# A Minibinder Meets a Nucleotidyltransferase Family Protein, One Substitution Set at a Time

## The two sequences

Our target is a nucleotidyltransferase family protein from Planctomycetota, possibly one domain of a longer chain. Enzymes of this broad family transfer nucleotides onto other molecules. The binder is a small helical protein of 88 residues.

Target sequence: MNDIRGRREQILQIAARHGADRVRIFGSVSRGEASPASDVDVLVHLADQATLLDQIALKHELEDLLGCTVDVVDDEAVHPALRDDVLAQAVAL

Starting binder sequence: SSEFREILRIELIEFRGSIKKGEPPEEALEEFAEELLEEINQEPEDEEERYLFLQILTDVADYLYDEIRREDNPEDLLKVIDELAAMQ

Co-folded model of the target and the binder:
């Protein structure tokens, strides 16, 4: 988590280029349970004009920055069965 | 479900054609994804099917995006597209 917070400004700039804001971290990294092999789970709000390719490009740019696998999740596309848990554990950058 | 896979196959063939014509691969992939998103929003009647098809589209688009980033040779990209289309 500390490594991710240390890159907060870069992460937010990358997100903004792809129409994403309200950037949050969830999953094992947000709970302090991450291993070196753990994905970084990133929750975002996507602007109406943002495309699927914006979301995919954002994922890959964050992977390049952080040097690990990143999953980018649209907060409006979270599966209903998982939504409450994801939103409850998400931590703002 | 079999209808979505046929549409996926058709859109892969159209994407392949765009690459062969020299369209920039990222723009062609954008068109591919948008056409399939329209089908997802029109076709599935229940939410579980919509999430499944969206997941399939996202996985395919992510894989193709990664191949585009790595490939300087369009023939390798075309081969990948052909393999994906054959799997449908």
């Amino acid at each position: 988590m500390n490594d991710i917070r240390g890159r907060r400004e870069q992460i937010l700039q990358i997100a903004a280029r792809h129409g994403a804001d309200r950037v949050r971290i969830f999953g094992s990294v947000s709970r302090g349970e991450a291993s070196p092999a753990s994905d970084v789970d990133v929750l975002v709000h996507l602007a109406d004009q943002a495309t699927l390719l914006d979301q995919i490009a954002l994922k890959h740019e964050l992977e390049d920055l952080l040097g690990c696998t990143v999953d980018v999740v649209d907060d409006e596309a979270v599966h209903p069965a998982l939504r409450d848990d994801v939103l409850a554990q998400a931590v703002a950058l | 479900s079999s209808e979505f896979r046929e549409i996926l196959r058709i859109e892969l063939i159209e994407f392949r054609g765009s690459i062969k014509k020299g369209e920039p691969p990222e723009e062609a992939l954008e068109e591919f994804a948008e056409e399939l998103l329209e089908e997802i929003n029109q076709e599935p009647e229940d939410e579980e099917e919509r999430y499944l098809f969206l997941q399939i589209l996202t996985d395919v688009a992510d894989y193709l995006y990664d191949e585009i980033r790595r490939e300087d040779n369009p023939e390798d990209l075309l081969k990948v597209i052909d393999e994906l289309a054959a799997m449908q």

Everything here, structures and outcomes alike, is computed; nobody has measured whether these proteins bind.

## The site

On the target, picture a greasy patch with a charged rim. Leu52, Leu53, Ile56 and Ala57 supply the grease, and Thr51 sits beside them. Lys59, His60 and Asp64 form one polar edge. Further off lie Asp74, Ala77, Val78, His79, Pro80 and Arg83.

The binder approaches with its second and third helices. In the starting model, binder Leu29 and Glu30 on helix 2 meet target Leu53, and Glu30 also hydrogen-bonds to target Thr51. On helix 3, Tyr51 rests against target His79 and Pro80, Leu57 against Leu52, and Tyr65 against Ile56, Ala57 and His60. Asp62 forms a salt bridge with target Lys59, and Arg69 forms one with target Asp64.

Each trial starts from the best design so far. Before each outcome, try a guess: does the new side chain suit its neighbors?

## Glu30Leu, Leu54Arg, Thr58Leu, Ala61Thr

This four-part set is predicted to be beneficial, and all four substitutions carry forward. On helix 2, Glu30 gives up its hydrogen bond to target Thr51, but Leu30 still covers Thr51 and Leu53. On helix 3, Leu58 and Thr61 turn glancing contacts with Leu52 into firmer ones, and Thr61 also meets Ile56. Arg54 gains contact with target Ala77, where Leu54 had none. The likely theme is better greasy cover over a greasy patch, though the trial can't divide the credit.

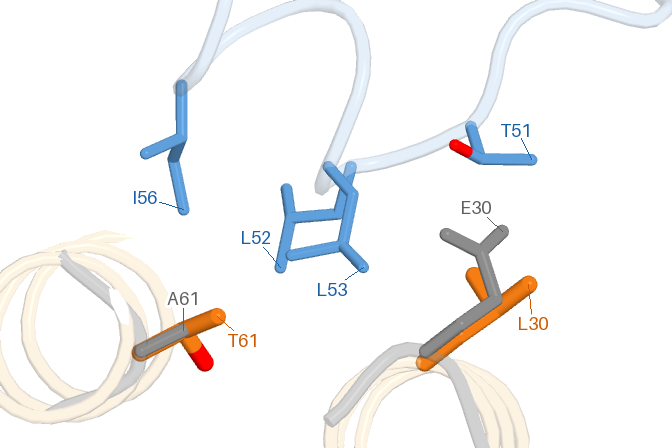
Glu30Leu and Ala61Thr near target Thr51, Leu52, Leu53 and Ile56, with the old side chains gray, the new ones orange and the target's residues blue. Dashes in these pictures mark polar contacts in a single prediction; the description keeps to bonds found in a majority of the models.

## Glu34Thr, Leu57Asn

Predicted binding is reduced by a large margin, so neither substitution is kept. Leu57, on helix 3, rests against target Leu52; Asn57 only grazes it. On helix 2, Glu34 has slight contact with Thr51 and Leu52, and Thr34 loses even that. A plausible reason is that a short polar amide is a poor replacement for leucine against a leucine, but the two changes arrive together.

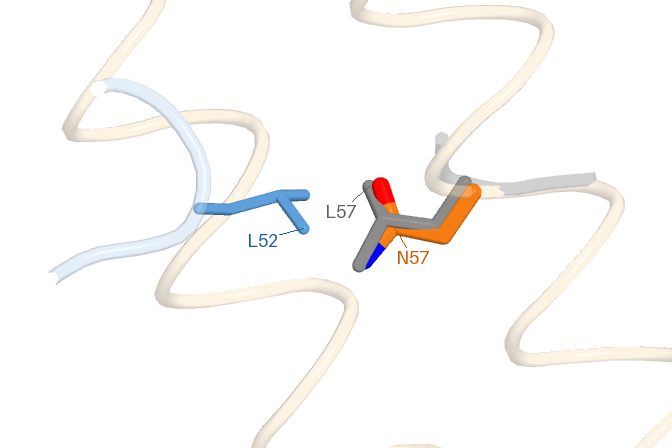
Leu57Asn beside target Leu52.

## Ala33Tyr, Leu58His

The calculation strongly disfavors this pair, and the best design so far stands. Ala33 and Leu58 come from different helices, yet both touch target Leu52. With Tyr33 and His58 in place, the model no longer settles on a trustworthy arrangement, so the new contacts can't be read. Perhaps a bulky ring at 33 and a more polar one at 58 both fit this greasy spot badly; which matters more is unknown.

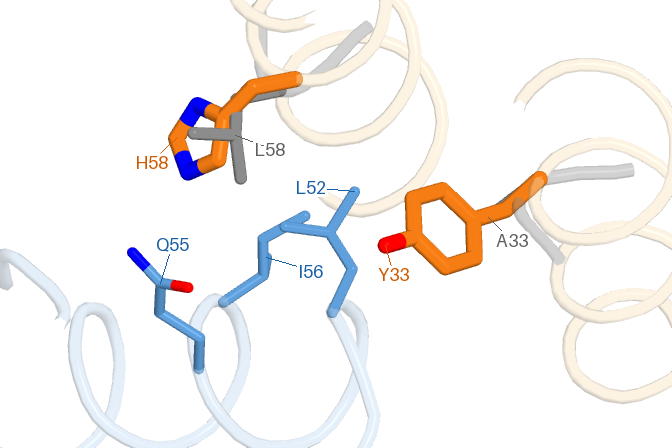
Ala33Tyr and Leu58His around target Leu52, Gln55 and Ile56.

## Glu26Leu, Tyr51Phe

This pair is predicted to be neutral, and the design is left as it was. At position 26, on helix 2, both glutamate and leucine merely brush target Leu53. At position 51, on helix 3, Tyr51 lies against Val78 and His79, while Phe51 keeps only His79. The aromatic ring survives and only a hydroxyl goes, which may be why little changes, although two small opposing effects could also cancel.

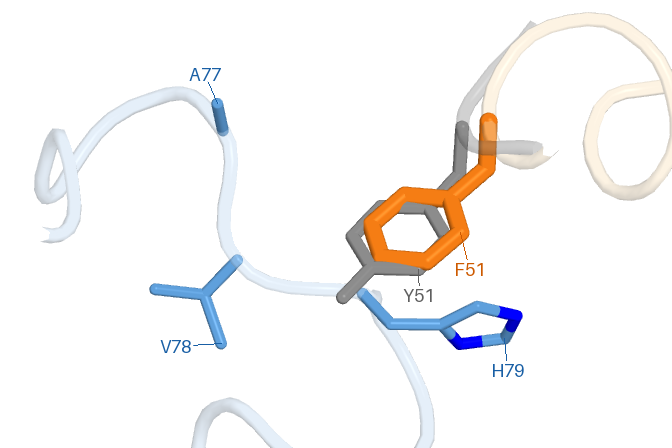
Tyr51Phe beside target Ala77, Val78 and His79.

## Leu30Met, Glu47Met

Predicted binding is reduced, and both substitutions are dropped. Leu30 sits firmly on target Thr51 and Leu53; Met30 makes only light contact. At the start of helix 3, Glu47 touches Pro80 and pairs with the positive charge of Arg83, and Met47 does neither. Binder Glu34 gains a hydrogen bond to the backbone of Leu52, which evidently doesn't compensate. Losing the charge pair with Arg83 is a reasonable suspect, but not a proven one.

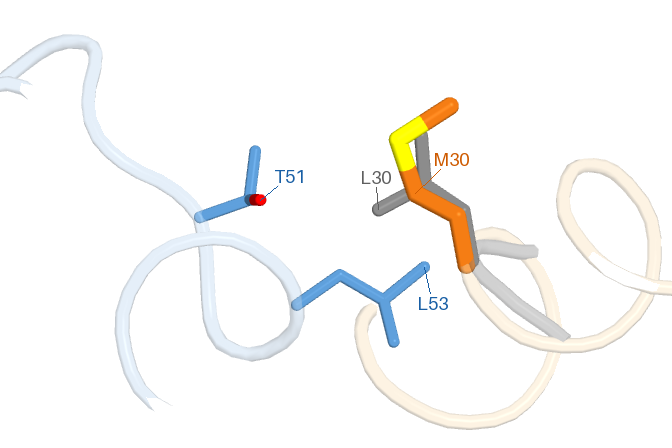
Leu30Met beside target Thr51 and Leu53.

## Glu35Ala, Tyr51Trp

This pair is favored by the calculation, and both substitutions join the best design so far. Position 35, on helix 2, has no lasting contact with the target before or after. Position 51 has more to show: Trp51 keeps His79, exchanges Val78 for Pro80, and adds a hydrogen bond to the backbone of Ala77. A larger aromatic side chain that can also hydrogen-bond plausibly suits this corner, though Ala35 could help in ways the contacts don't reveal.

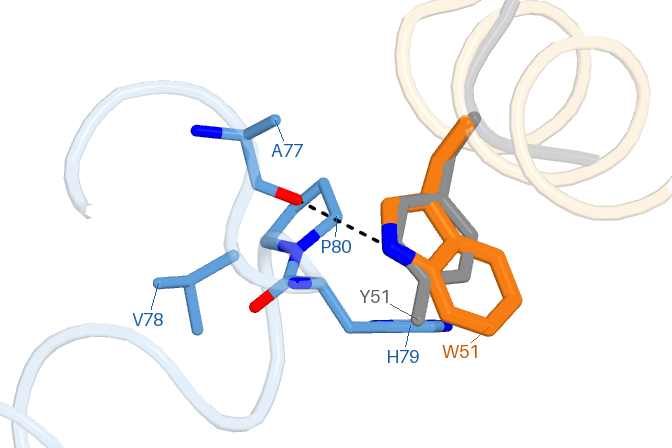
Tyr51Trp near target Ala77, Val78, His79 and Pro80.

## Leu29Phe, Tyr65Asp

The outcome is a large predicted loss, and neither substitution is carried forward. Leu29 on helix 2 covers target Leu53, while Tyr65 on helix 3 spans Ile56, Ala57 and His60. The altered design has no reliable modelled pose, so its replacement contacts remain unknown. Asp65 swaps a broad aromatic surface for a small charged group, probably a poor trade beside Ile56 and Ala57. Phe29 may contribute too.

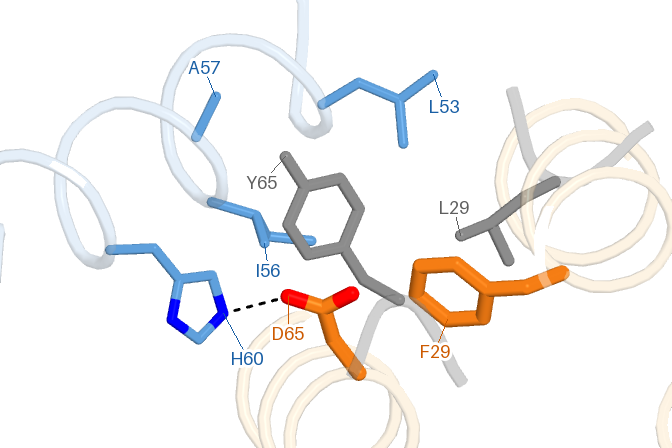
Leu29Phe and Tyr65Asp near target Leu53, Ile56, Ala57 and His60.

## Trp51Glu, Arg69Asn

This combination is predicted to be strongly deleterious, so Trp51 and Arg69 both remain. They work at opposite ends of helix 3's contact surface: Trp51 on Ala77, His79 and Pro80, Arg69 on His60 and Asp64. No dependable pose emerges for the variant. Glu51 lacks the aromatic surface, and Asn69 lacks the positive charge that pairs with target Asp64. Either loss could hurt, and the trial doesn't separate them.

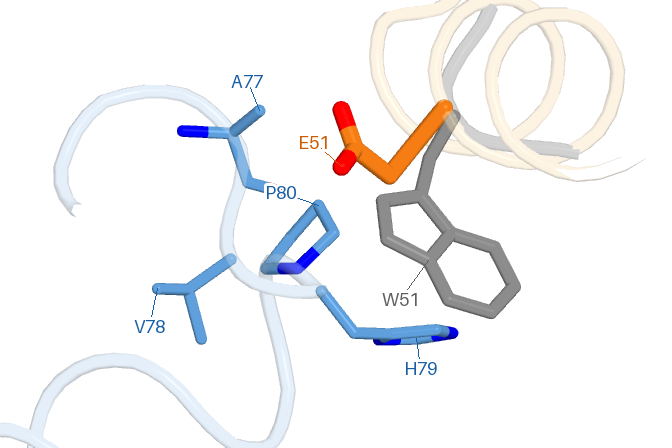
Trp51Glu near target Ala77, Val78, His79 and Pro80, with the variant laid onto the earlier design's pose.

## Glu26Ala, Arg54Asn, Asp62Asn, Arg69Gln

Predicted binding falls steeply, and the whole set is set aside. Three of these positions, all on helix 3, carry salt bridges in the best design so far: Arg54 with target Asp74, Asp62 with Lys59, and Arg69 with Asp64. The fourth, Glu26, only grazes Leu53. Asn and Gln are neutral, so all three charge pairs are forfeited, the likeliest common thread. The variant's own contacts can't be read with confidence.

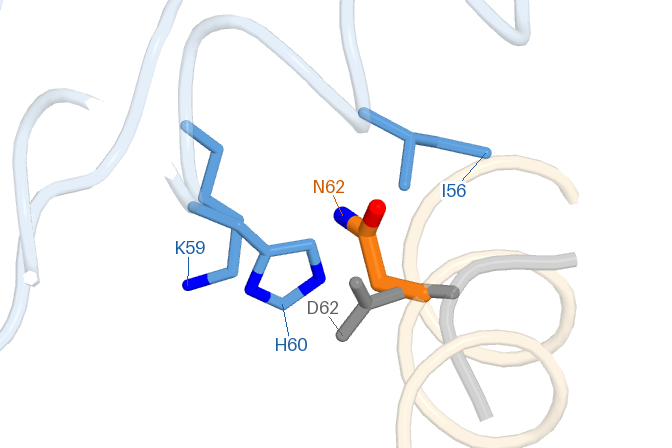
Asp62Asn near target Ile56, Lys59 and His60.

## Leu29Phe, Leu57Gln

Here the calculation is again strongly unfavorable, and both leucines stay. The contacts explain little: Phe29 still reaches target Leu53, Gln57 still reaches Leu52, and binder Leu58, Thr61 and Ile68 even pick up new neighbors. Only Ala33 loses its touch on Leu52. One cautious inference is that a polar amide at 57 is less at home against Leu52 than leucine, even when contact persists.

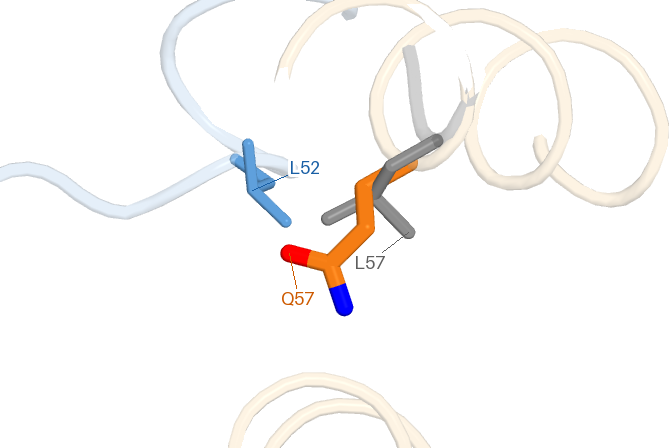
Leu57Gln beside target Leu52.

## Leu30Ile, Glu34Ile

This helix 2 pair is predicted to be markedly deleterious, and it goes no further. Leu30 touches both Thr51 and Leu53 on the target; Ile30 holds only Leu53. Glu34's slight contact with Thr51 and Leu52 vanishes in Ile34. Isoleucine is as greasy as leucine but differently branched, so shape may matter at 30. The lost contacts seem modest for so large a drop, and part of it stays unexplained.

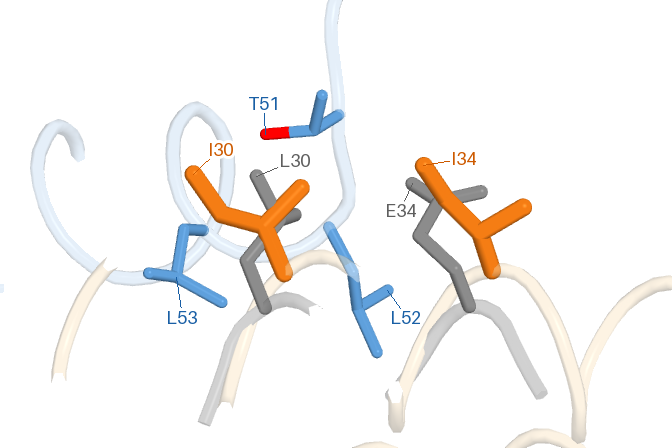
Leu30Ile and Glu34Ile near target Thr51, Leu52 and Leu53.

## Trp51Tyr, Arg69Val

Predicted binding is greatly reduced, and the best design so far is unchanged. Going back to Tyr51 keeps His79 but gives up Pro80 and the hydrogen bond to Ala77's backbone. Val69 loses every contact that Arg69 makes with His60 and Asp64. Elsewhere, binder Glu48 gains a hydrogen bond to His79 and Asp66 leans on His60, without rescuing the prediction. Valine can't replace arginine's charge, a likely part of the cost.

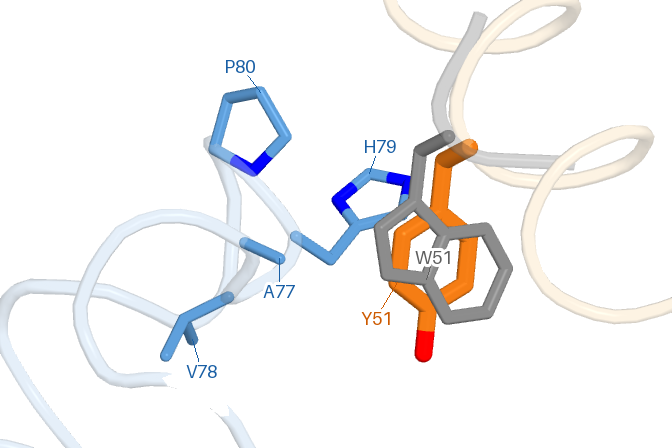
Trp51Tyr near target Ala77, Val78, His79 and Pro80.

## Glu47Asp, Arg54Lys, Leu57Lys, Arg69Gln

All four changes fall on helix 3, and together they are heavily disfavored by the calculation; none is retained. Two are gentle on paper: Asp47 keeps a negative charge, and Lys54 keeps a positive one. The other two are harsher, since Lys57 brings a charge to greasy Leu52 and Gln69 removes one facing Asp64. Those two look like the better suspects, but with no trustworthy pose, the milder pair can't be cleared.

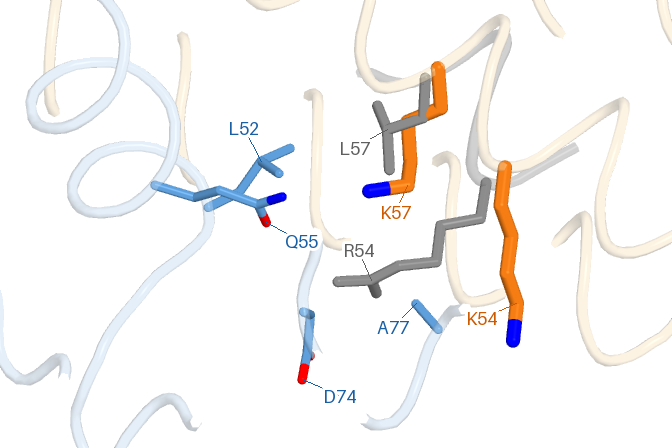
Arg54Lys and Leu57Lys near target Leu52, Gln55, Asp74 and Ala77.

## Leu29Arg, Leu30Phe

This neighboring pair on helix 2 is predicted to be strongly deleterious, and both leucines are kept. Neither Arg29 nor Phe30 holds a lasting contact with the target, so the cover over Leu53 and Thr51 disappears. The disturbance spreads: Ala33 loses Leu52, and Arg54 loses both Asp74 and Ala77. Placing a charged arginine where leucine met leucine is a plausible trigger, though Phe30 changes at the same moment.

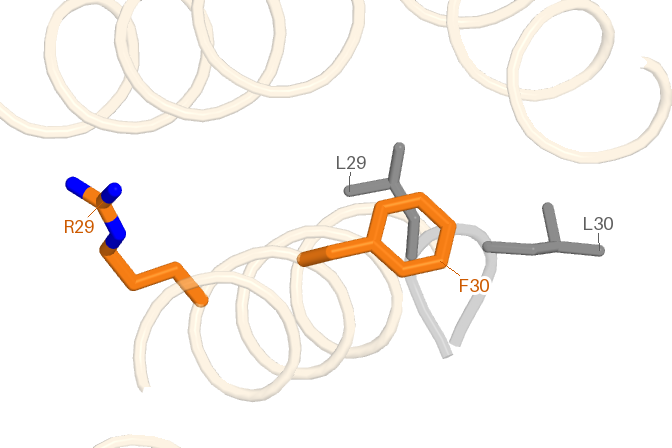
Leu29Arg and Leu30Phe, with the old binder laid onto the new pose and no target residue close enough to be drawn.

## Glu34Gln, Leu58Lys

The calculation disfavors this pair, and neither substitution is adopted. Yet Lys58 looks busy: it still touches Leu52, forms a salt bridge with target Asp71 and hydrogen-bonds to the backbone of Val72. Meanwhile Arg54 loses Asp74 and Ala77, and Gln34 retains only a faint touch on Thr51. Perhaps the new polar contacts don't repay the lost ones. More contacts at one position need not mean a better predicted interface.

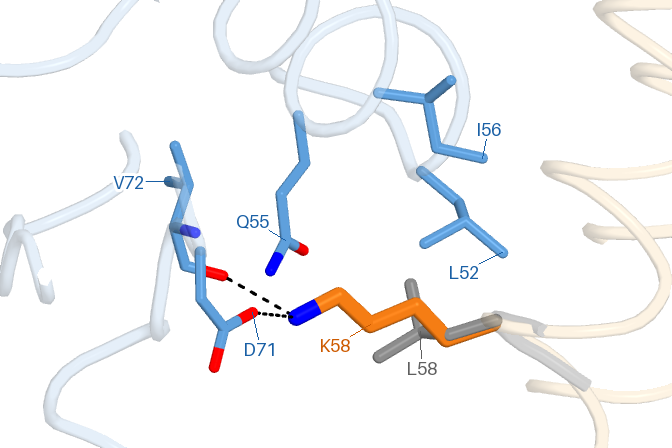
Leu58Lys near target Leu52, Gln55, Ile56, Asp71 and Val72.

## Leu29Phe, Glu48Lys

Another large predicted loss follows, and the original residues stay. Leu29 covers target Leu53 from helix 2, and Glu48 sits against His79 from helix 3. Phe29 is a larger, flatter side chain, and Lys48 reverses a charge. Either might disturb its surroundings, but the model offers no reliable pose for the pair, so the contacts can't say which does.

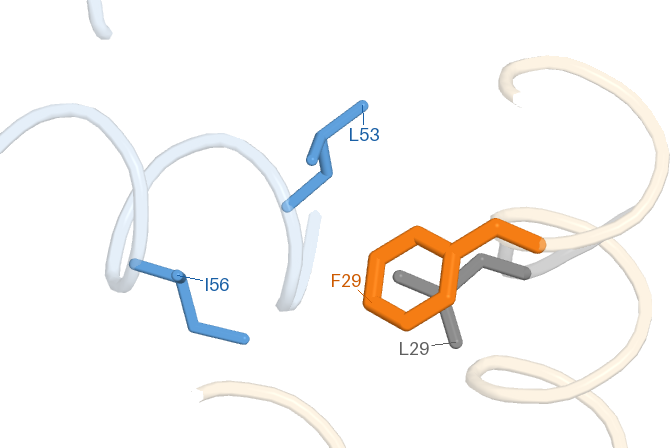
Leu29Phe near target Leu53 and Ile56.

## Leu29Met, Glu47Lys

This pair is predicted to be strongly deleterious, so Leu29 and Glu47 hold their places. Met29 has only a light touch on target Leu53, where Leu29 is firm. Lys47 still rests on Pro80 but has no salt bridge with Arg83. Two positive charges near each other should repel, which makes the charge reversal a sensible suspect, alongside the weakened contact at 29.

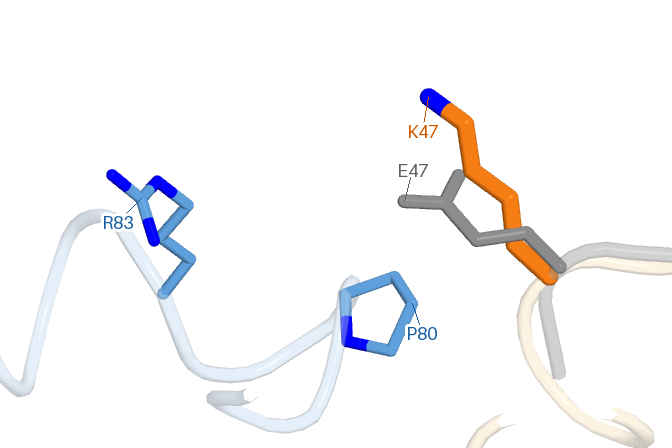
Glu47Lys near target Pro80 and Arg83.

## Arg54Ile, Thr61Ser, Tyr65Trp, Arg69Lys

This helix 3 set brings a large predicted loss, and nothing from it is carried forward. Ile54 can't form the salt bridge that Arg54 makes with Asp74, which is the clearest chemical loss. The rest are closer swaps: Ser61 is smaller than Thr61, Trp65 is still aromatic, and Lys69 is still positive. No dependable pose is available, so the calculation doesn't show whether those three are harmless.

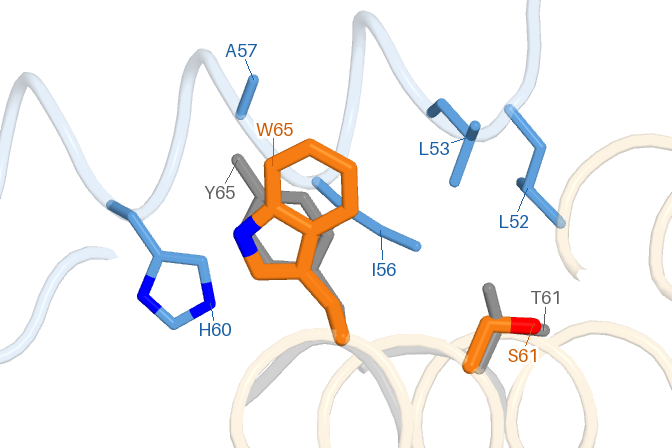
Thr61Ser and Tyr65Trp near target Leu52, Leu53, Ile56, Ala57 and His60.

## Glu14Arg, Ala33Ser

Predicted binding is improved, and both substitutions enter the best design so far. Position 14 lies on helix 1, away from the target, and makes no lasting contact before or after. On helix 2, Ser33 keeps Ala33's contact with target Leu52, and binder Leu58 now reaches Ile56 as well. Serine is small enough to preserve the close fit, but the contacts don't reveal which substitution brings the gain.

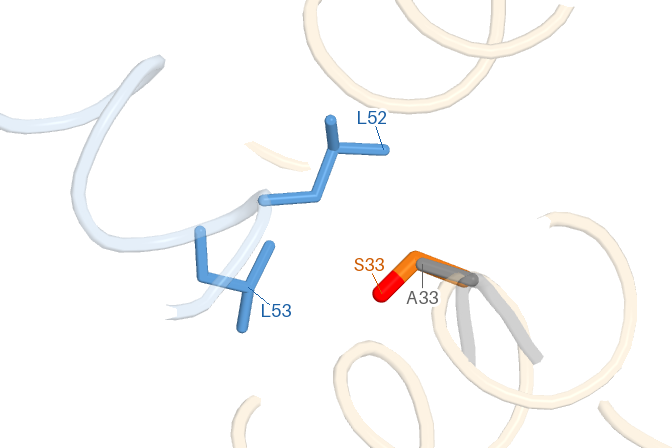
Ala33Ser near target Leu52 and Leu53.

## The design we finish with

That last design is the overall best, and it is predicted to be far better than the start. It carries Glu14Arg, Glu30Leu, Ala33Ser, Glu35Ala, Tyr51Trp, Leu54Arg, Thr58Leu and Ala61Thr.

Final binder sequence: SSEFREILRIELIRFRGSIKKGEPPEEALLEFSEALLEEINQEPEDEEERWLFRQILLDVTDYLYDEIRREDNPEDLLKVIDELAAMQ

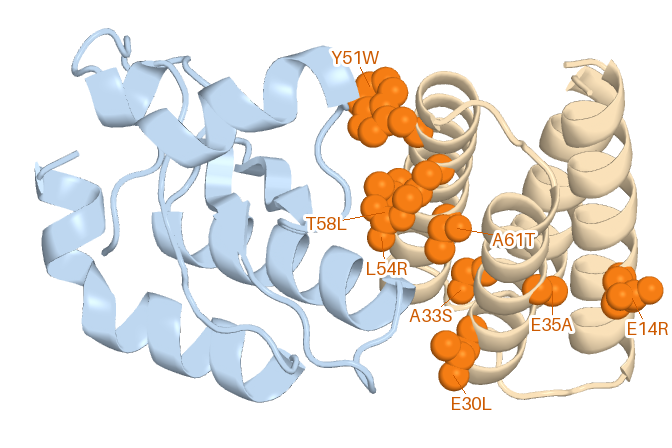
The whole final complex, with the target pale blue, the binder pale orange, and the side chains that differ from the start shown as orange spheres.

## What this target wants from a binder

The predictions favor a greasy center. Binder Leu29, Leu30, Leu57 and Leu58 cover target Thr51, Leu52, Leu53 and Ile56. Every replacement tried at these four positions in the improved designs comes with a predicted loss, even methionine at 29 and 30, or phenylalanine at 29. Each had a partner, so treat this as a strong hint to keep leucine, not proof for any one position.

Between the helices, position 33 favors something small: alanine and serine both appear in improved designs, while tyrosine appears in a poor one. Thr61 and Tyr65 add cover over Ile56, and Tyr65 also reaches Ala57 and His60. Their alternatives were tried only in company.

At position 51, the predictions favor an aromatic residue. Tyrosine and phenylalanine look interchangeable in the earlier design, and tryptophan arrives with a gain, touching His79 and Pro80 and hydrogen-bonding to Ala77's backbone. Glutamate there accompanies a large loss.

Around the rim, match the charges. Glu47 faces target Arg83, Arg54 faces Asp74, and Asp62 faces Lys59. Neutral or reversed replacements at these positions always accompany losses. Arg69 is also worth keeping: Asn, Gln, Val and Lys all appear in poor combinations. In the final model, though, it mainly touches His60, so its salt bridge with Asp64 is less certain.

What should you avoid? Polar or charged side chains against Leu52 and Leu53, bulk at position 33, and the wrong charge beside Arg83. Be wary, too, of judging by contacts alone: Lys58 gains a salt bridge and still belongs to a disfavored design. Where substitutions traveled together, the next useful step is to test them one at a time.